# Substitutions in a minibinder against a RelE/ParE family toxin

## The starting design

The starting design was a 67-residue helical minibinder modelled against a type II toxin-antitoxin system RelE/ParE family toxin from Lachnospiraceae.

Target sequence: MITYDIDYSPQAIRDMDDIFDDVLLVSCDLDITHRYLDDLQDKIESMSKHPKTGTPLYYEELFTGYYSVRFKEYLAFYRLEGTMMYVDRVLQRKRDYMSILFGHVKDEDKPF

Starting binder sequence: MSKEEIKELIKEAITEEANNYKKKMDKKMKKARKNGNKHKLKQLQTKVSFFQRGIVRALKFLLKKVQ

In silico complex, binder last:
Amino acid sequence: MITYDIDYSPQAIRDMDDIFDDVLLVSCDLDITHRYLDDLQDKIESMSKHPKTGTPLYYEELFTGYYSVRFKEYLAFYRLEGTMMYVDRVLQRKRDYMSILFGHVKDEDKPF
Amino acid sequence: MSKEEIKELIKEAITEEANNYKKKMDKKMKKARKNGNKHKLKQLQTKVSFFQRGIVRALKFLLKKVQ
Repeated sequence: MITYDIDYSPQAIRDMDDIFDDVLLVSCDLDITHRYLDDLQDKIESMSKHPKTGTPLYYEELFTGYYSVRFKEYLAFYRLEGTMMYVDRVLQRKRDYMSILFGHVKDEDKPF
Repeated sequence: MSKEEIKELIKEAITEEANNYKKKMDKKMKKARKNGNKHKLKQLQTKVSFFQRGIVRALKFLLKKVQ
């Protein structure tokens, strides 16, 4: 059994910042907001020993290489390379995350 | 209380929270280093990074409310 190290992309870091802002605005409570972000991070990091147990993401029945893990209304999308878990985005479940993840990738239009 | 006094109170409160968090995390990181637990150490470093980003964002949010 291998424990994966987790790396957050610049986009995922900005996604976490946006979540912080949203939670702070709604709760008006810094302690609640920090705990929410800590719990979100803990959920993502809980995948580090068995990352392939996340929900695989398919596009037209082709595995995209992404897995997801859910925390409340959010999905964290990650890919695996070697013994690394790369978190690329943390997005609301209701958003069109397929377009966000793959909308500007060309052939050229393959998600990889 | 003047706007300047309110702003200073906000900065002091956030600085105190930041210092308390840092002390707690420094203890955890020292323990993780002593135990050779590199995965835990990286997790804690990432938590500290997100916390520091959050502190700056909270300060900006609250100071904007005073303007």

The binder's second helix supplied most of the interface. Its early turns lay near the target's N-terminal strand, while the rest ran along target helices bearing both hydrophobic and acidic side chains. The binder's first helix reached the target around Leu30.

All structures and binding outcomes described here were computed, and none was measured in an experiment. Each mutant carried one substitution and was compared with the reference, the best design up to that point.

## K42A

Binder Lys42, in helix 2, only grazed Asp5 and Ile6 on the target's strand. With alanine there, predicted binding was about the same. Ala42 made no lasting contact, suggesting that the lysine had contributed little.

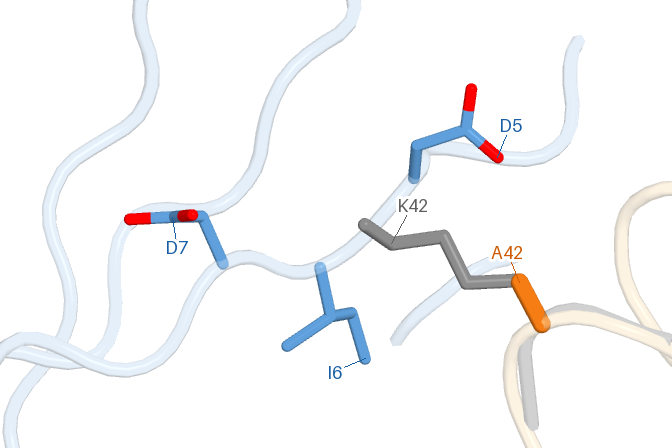
K42A near target Asp5, Ile6 and Asp7, with the old side chain in gray, the new one in orange and target residues in blue. These views use one predicted model apiece and draw its polar contacts as dashes; the description keeps to bonds found in a majority of the models.

## F51D

Phe51 of the binder rested against target His34. The aspartate mutant was a poorer predicted binder. It could not be placed reliably, but the substitution probably removed useful aromatic packing while bringing a negative charge to an acidic surface.

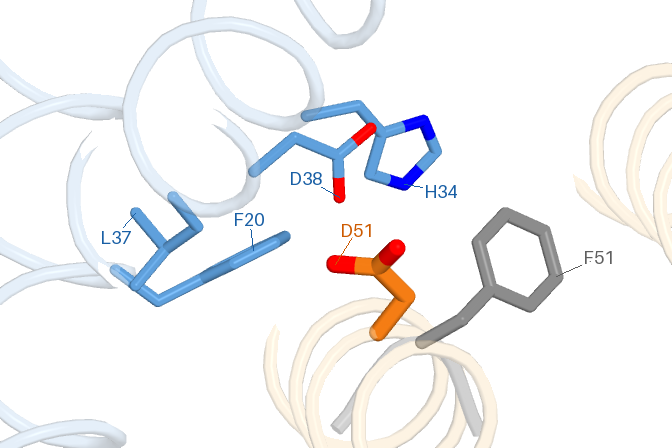
F51D with target Phe20, His34, Leu37 and Asp38.

## F61A

Toward the end of helix 2, binder Phe61 lay against target Leu25. Cut back to alanine, the design was predicted to bind worse. Its position on the target was uncertain, though a methyl group was presumably too small to cover the leucine as the ring had.

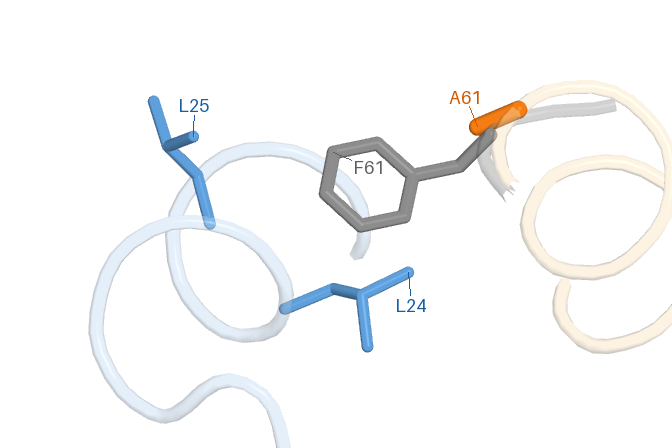
F61A laid onto the earlier design's pose, beside target Leu24 and Leu25.

## K47T

Binder Lys47 touched target Gln41 and formed a salt bridge with target Asp42. Threonine here gave a poorer predicted binder. No dependable pose emerged, but a short, neutral side chain would be expected to forfeit the salt bridge.

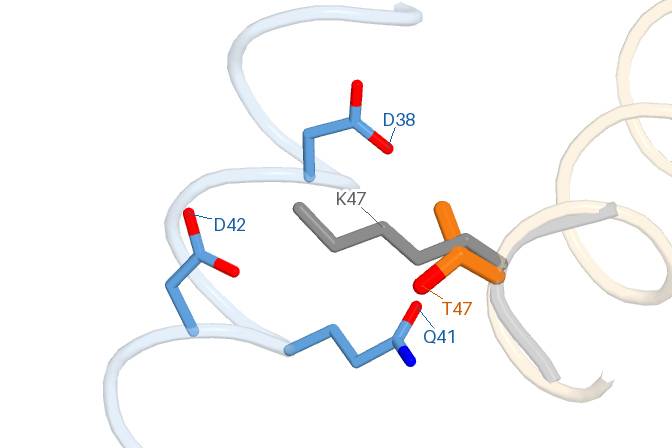
K47T laid onto the earlier design's pose, with target Asp38, Gln41 and Asp42.

## F50M

Binder Phe50 nestled among the target's Tyr8, Ile13, Met16 and Gln41. The methionine mutant was predicted to bind about as well as the reference and was not carried forward.

Of those partners, Met50 kept only Met16. Elsewhere, binder Tyr21 met target His34 and binder Arg57 hydrogen-bonded to the backbone of target Asp17, while binder Arg53 left target Ile13. A long, flexible hydrophobic residue may have filled enough of the site for these adjustments to make up the difference.

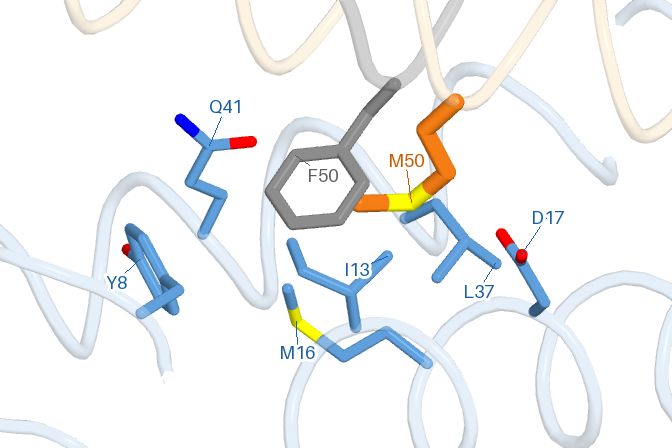
F50M among target Tyr8, Ile13, Met16 and Gln41.

## R53M

Arg53 of the binder lay along target Ile13 and paired its charge with target Asp17. Replacing it with methionine produced a far poorer predicted binder, for which no trustworthy pose was found. Methionine can mimic arginine's hydrocarbon stem but cannot form a salt bridge, so the missing charge was the likely cause.

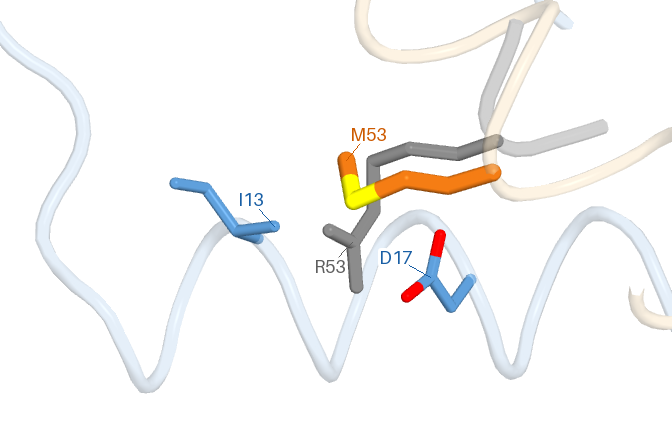
R53M beside target Ile13 and Asp17.

## R57H

Binder Arg57 leaned on target Asp17 and Phe20 and made salt bridges to target Asp17 and Asp21. The histidine mutant was predicted to bind far worse. Its contacts could not be assigned with confidence. Histidine is shorter and mostly uncharged at neutral pH, so it probably could not engage the aspartates in the same way.

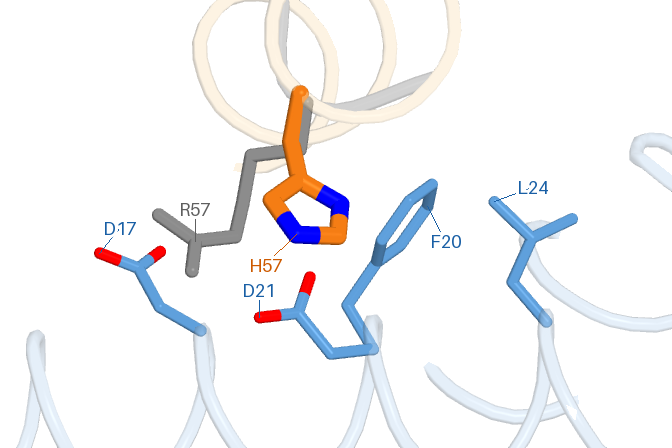
R57H laid onto the earlier design's pose, with target Asp17, Phe20, Asp21 and Leu24.

## E17L

In helix 1, binder Glu17 touched target Leu30 and sat close to the like charge of target Asp31. Leucine left predicted binding essentially unchanged and was not kept. Leu17 still contacted Leu30, so removing the apparent repulsion seemed insufficient by itself.

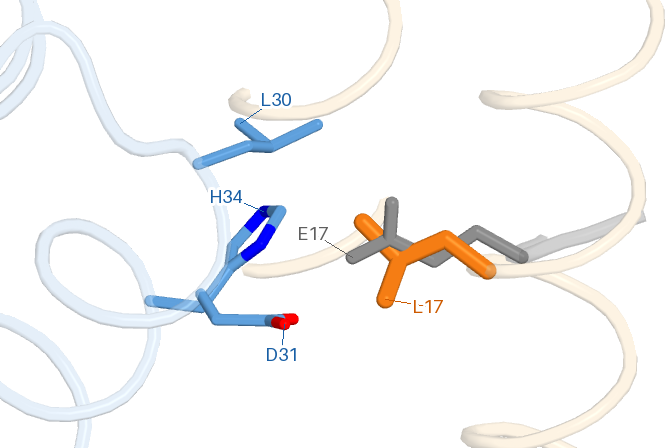
E17L near target Leu30, Asp31 and His34.

## R57K

Lysine preserved the positive charge of binder Arg57, the partner of target Asp17, Phe20 and Asp21. This mutant was a poorer predicted binder, with no well-defined placement. Charge alone was apparently not enough, perhaps because lysine's amine cannot spread hydrogen bonds as widely as arginine's guanidinium group.

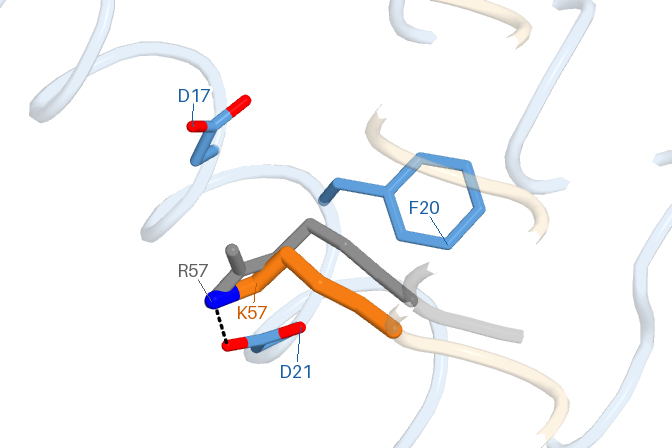
R57K with target Asp17, Phe20 and Asp21.

## K42Y

Tyrosine took the place of binder Lys42, which had brushed target Asp5 and Ile6. The mutant was predicted to bind about equally well, and the starting design remained the reference. Tyr42 settled against both residues and hydrogen-bonded to the Ile6 backbone. The contacts did not explain why this brought no benefit.

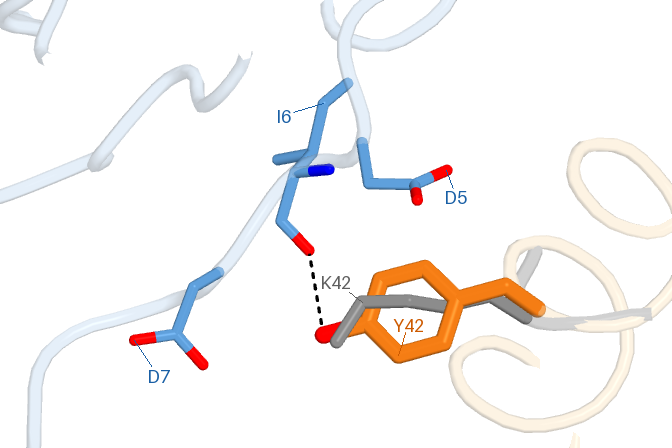
K42Y beside target Asp5, Ile6 and Asp7.

## L62F

Binder Leu62, late in helix 2, had no persistent contact with the target. With phenylalanine there, the design was a far better predicted binder and became the reference.

Phe62 reached target Leu24 and Cys28, and neighboring binder Phe61 also gained contact with Cys28. The larger ring probably completed a hydrophobic cluster, outweighing the loss of a backbone hydrogen bond between binder Gln43 and target Gln41. All later mutants carried L62F.

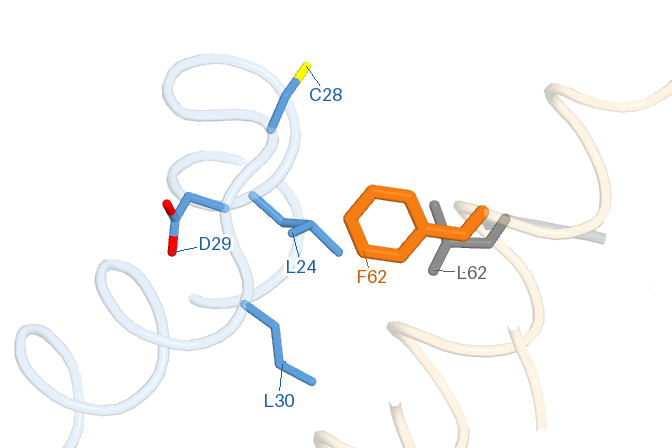
L62F with target Leu24, Cys28, Asp29 and Leu30.

## R57K on the L62F background

In the new reference, binder Arg57 still touched target Phe20 and bridged target Asp17 and Asp21. On this background the lysine mutant was predicted to bind far worse.

Lys57 touched those same residues but kept a salt bridge only to Asp21. Binder Ala58 also came away from target Phe20, while binder Tyr21 gained a hydrogen bond to target Asp38. The pose supported the inference that arginine's value lay in engaging Asp17 and Asp21 together.

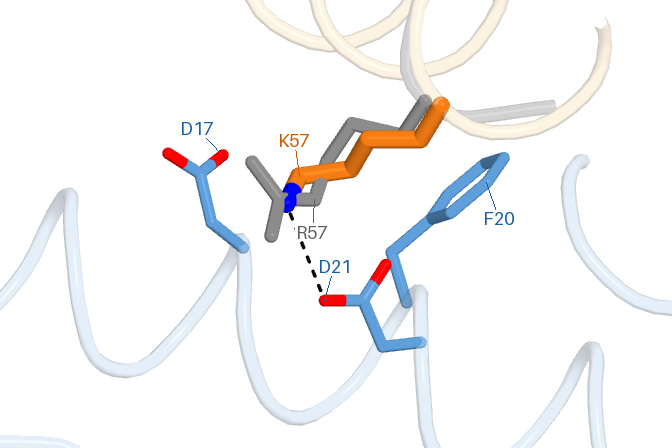
R57K beside target Asp17, Phe20 and Asp21.

## R53P

Proline replaced binder Arg53, which had contacted target Ile13 and formed a salt bridge with target Asp17. The result was a far poorer predicted binder.

Pro53 had no stable partner, and binder Lys42, Phe50 and Arg57 lost their packing against target Asp5, Tyr8 and Phe20, respectively. New contacts from binder Tyr21 to target His34 and Asp38, and from binder Lys47 to Asp38, did not compensate. As with methionine, the lost salt bridge probably mattered, and proline may also have distorted the helix.

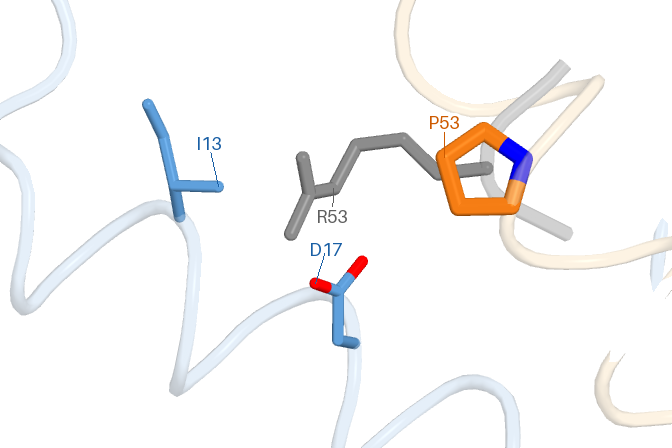
R53P near target Ile13 and Asp17.

## K65E

Near the binder's C-terminus, Lys65 made only glancing contact with target Cys28. After this charge reversal, the design was predicted to bind worse. Glu65 held no regular contact, a change too small to explain the outcome. Longer-range repulsion from the target's acidic face was one possibility.

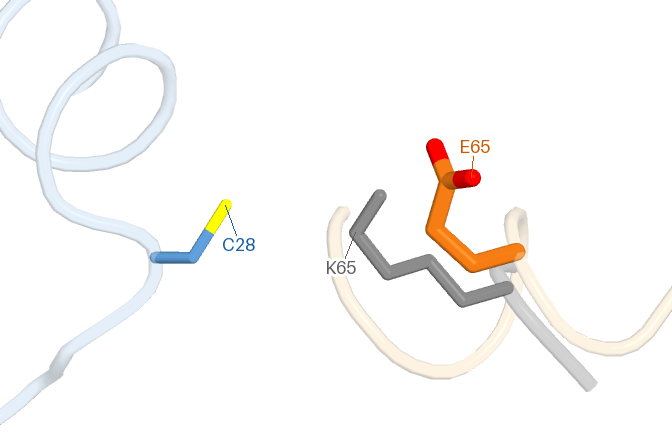
K65E near target Cys28.

## Q43I

Binder Gln43 lay against target Glu45. Isoleucine made the design a poorer predicted binder. Ile43 still touched Glu45, so the contacts gave no clear reason, although a branched, nonpolar residue may have been a less suitable neighbor for a carboxylate.

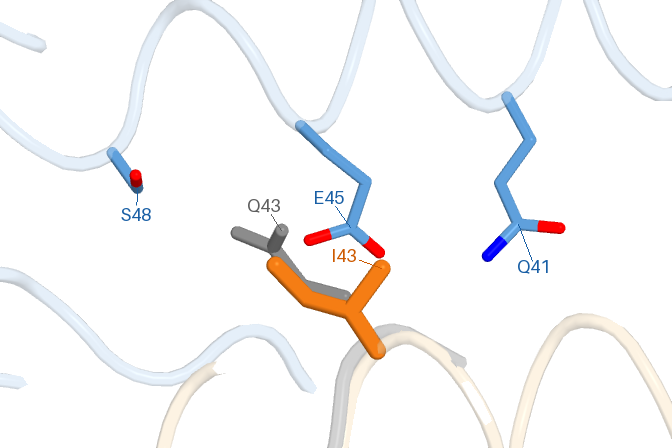
Q43I with target Gln41, Glu45 and Ser48.

## K42H

In the L62F reference, binder Lys42 rested on target Asp5. The histidine mutant was predicted to bind better, and K42H joined L62F in the reference.

His42 kept the Asp5 contact and hydrogen-bonded to the target's Ile6 backbone and to target Asp7. Tyrosine had reached that backbone without benefit, so the bond to Asp7 was the likelier source of the gain. The comparison was imperfect, however, because the tyrosine mutant lacked L62F.

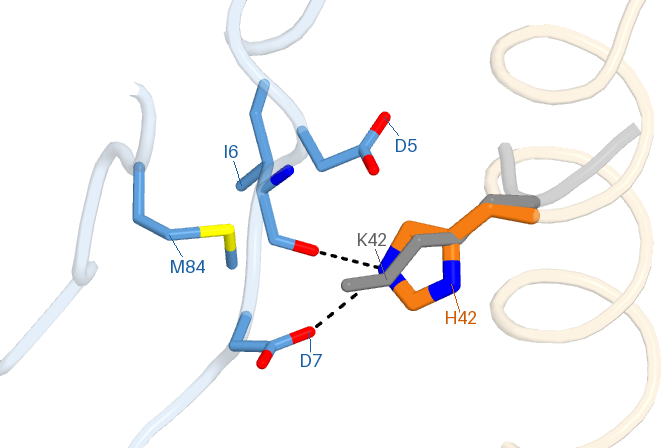
K42H with target Asp5, Ile6, Asp7 and Met84.

## F50V

Valine replaced binder Phe50, whose ring sat among target Tyr8, Ile13, Met16 and Gln41. This mutant was a far poorer predicted binder. Val50 made no sustained contact, and the binder adopted a different pose. Since methionine had been tolerated earlier, the site appeared to need hydrophobic reach, which the short, branched valine lacked.

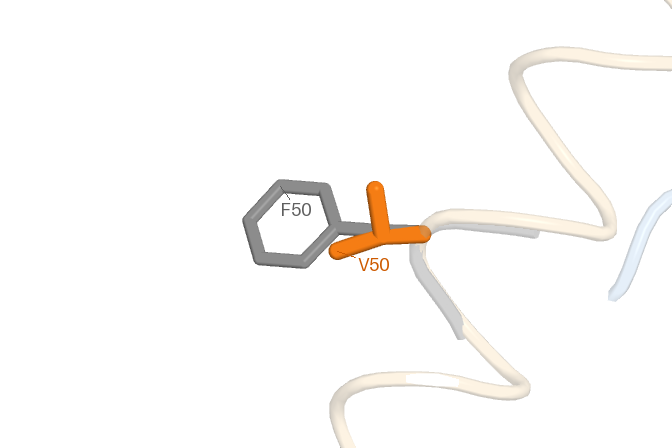
F50V with the old binder laid onto the new pose, where no target residue was close enough to be drawn.

## E17Y

Binder Glu17 still touched target Leu30, with its charge near target Asp31. With tyrosine in its place, the design was predicted to bind better and became the reference.

Tyr17 lay against both residues and hydrogen-bonded to Asp31. Binder Tyr21 gained contact with target His34, and binder Lys47 added a salt bridge to target Asp38. Binder Ile55 met Leu30 as binder Ala58 left it. Because leucine had removed the charge without benefit in the starting design, tyrosine's hydrogen bond and these nearby adjustments probably accounted for the improvement.

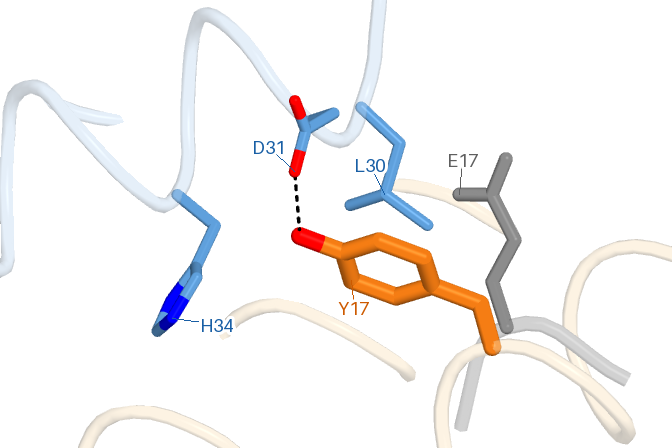
E17Y beside target Leu30, Asp31 and His34.

## The final design

The best design overall combined L62F, K42H and E17Y. It was a far better predicted binder than the starting design, and its interface was modelled with confidence.

Final binder sequence: MSKEEIKELIKEAITEYANNYKKKMDKKMKKARKNGNKHKLHQLQTKVSFFQRGIVRALKFFLKKVQ

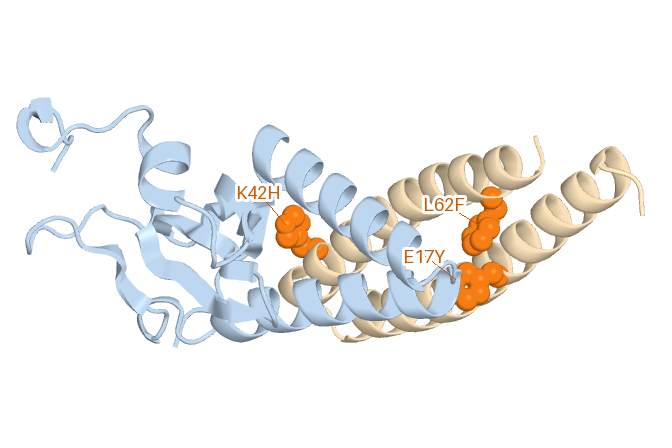
The whole final complex, with the target in pale blue, the binder in pale orange and the side chains that differ from the start as orange spheres.

## What this target wants from a binder

At the center of the interface, the predictions favored arginine at binder positions 53 and 57, the first facing target Asp17 and the second bridging Asp17 and Asp21. Binder position 50 needed a hydrophobic side chain with reach, either phenylalanine or methionine. Binder Lys47 suited the target's Asp38 and Asp42, and binder Phe51 suited target His34.

Farther along helix 2, the predictions favored phenylalanine at binder positions 61 and 62, covering target Leu24, Leu25 and Cys28. At the edges they favored rings that hydrogen-bonded to an aspartate side chain: binder His42 to target Asp7, and binder Tyr17 to target Asp31.

The predictions argued against small side chains at binder positions 50 and 61, acidic ones at 51 and 65, threonine at 47 and isoleucine at 43. They also disfavored every replacement tried for the central arginines, even the charge-preserving R57K.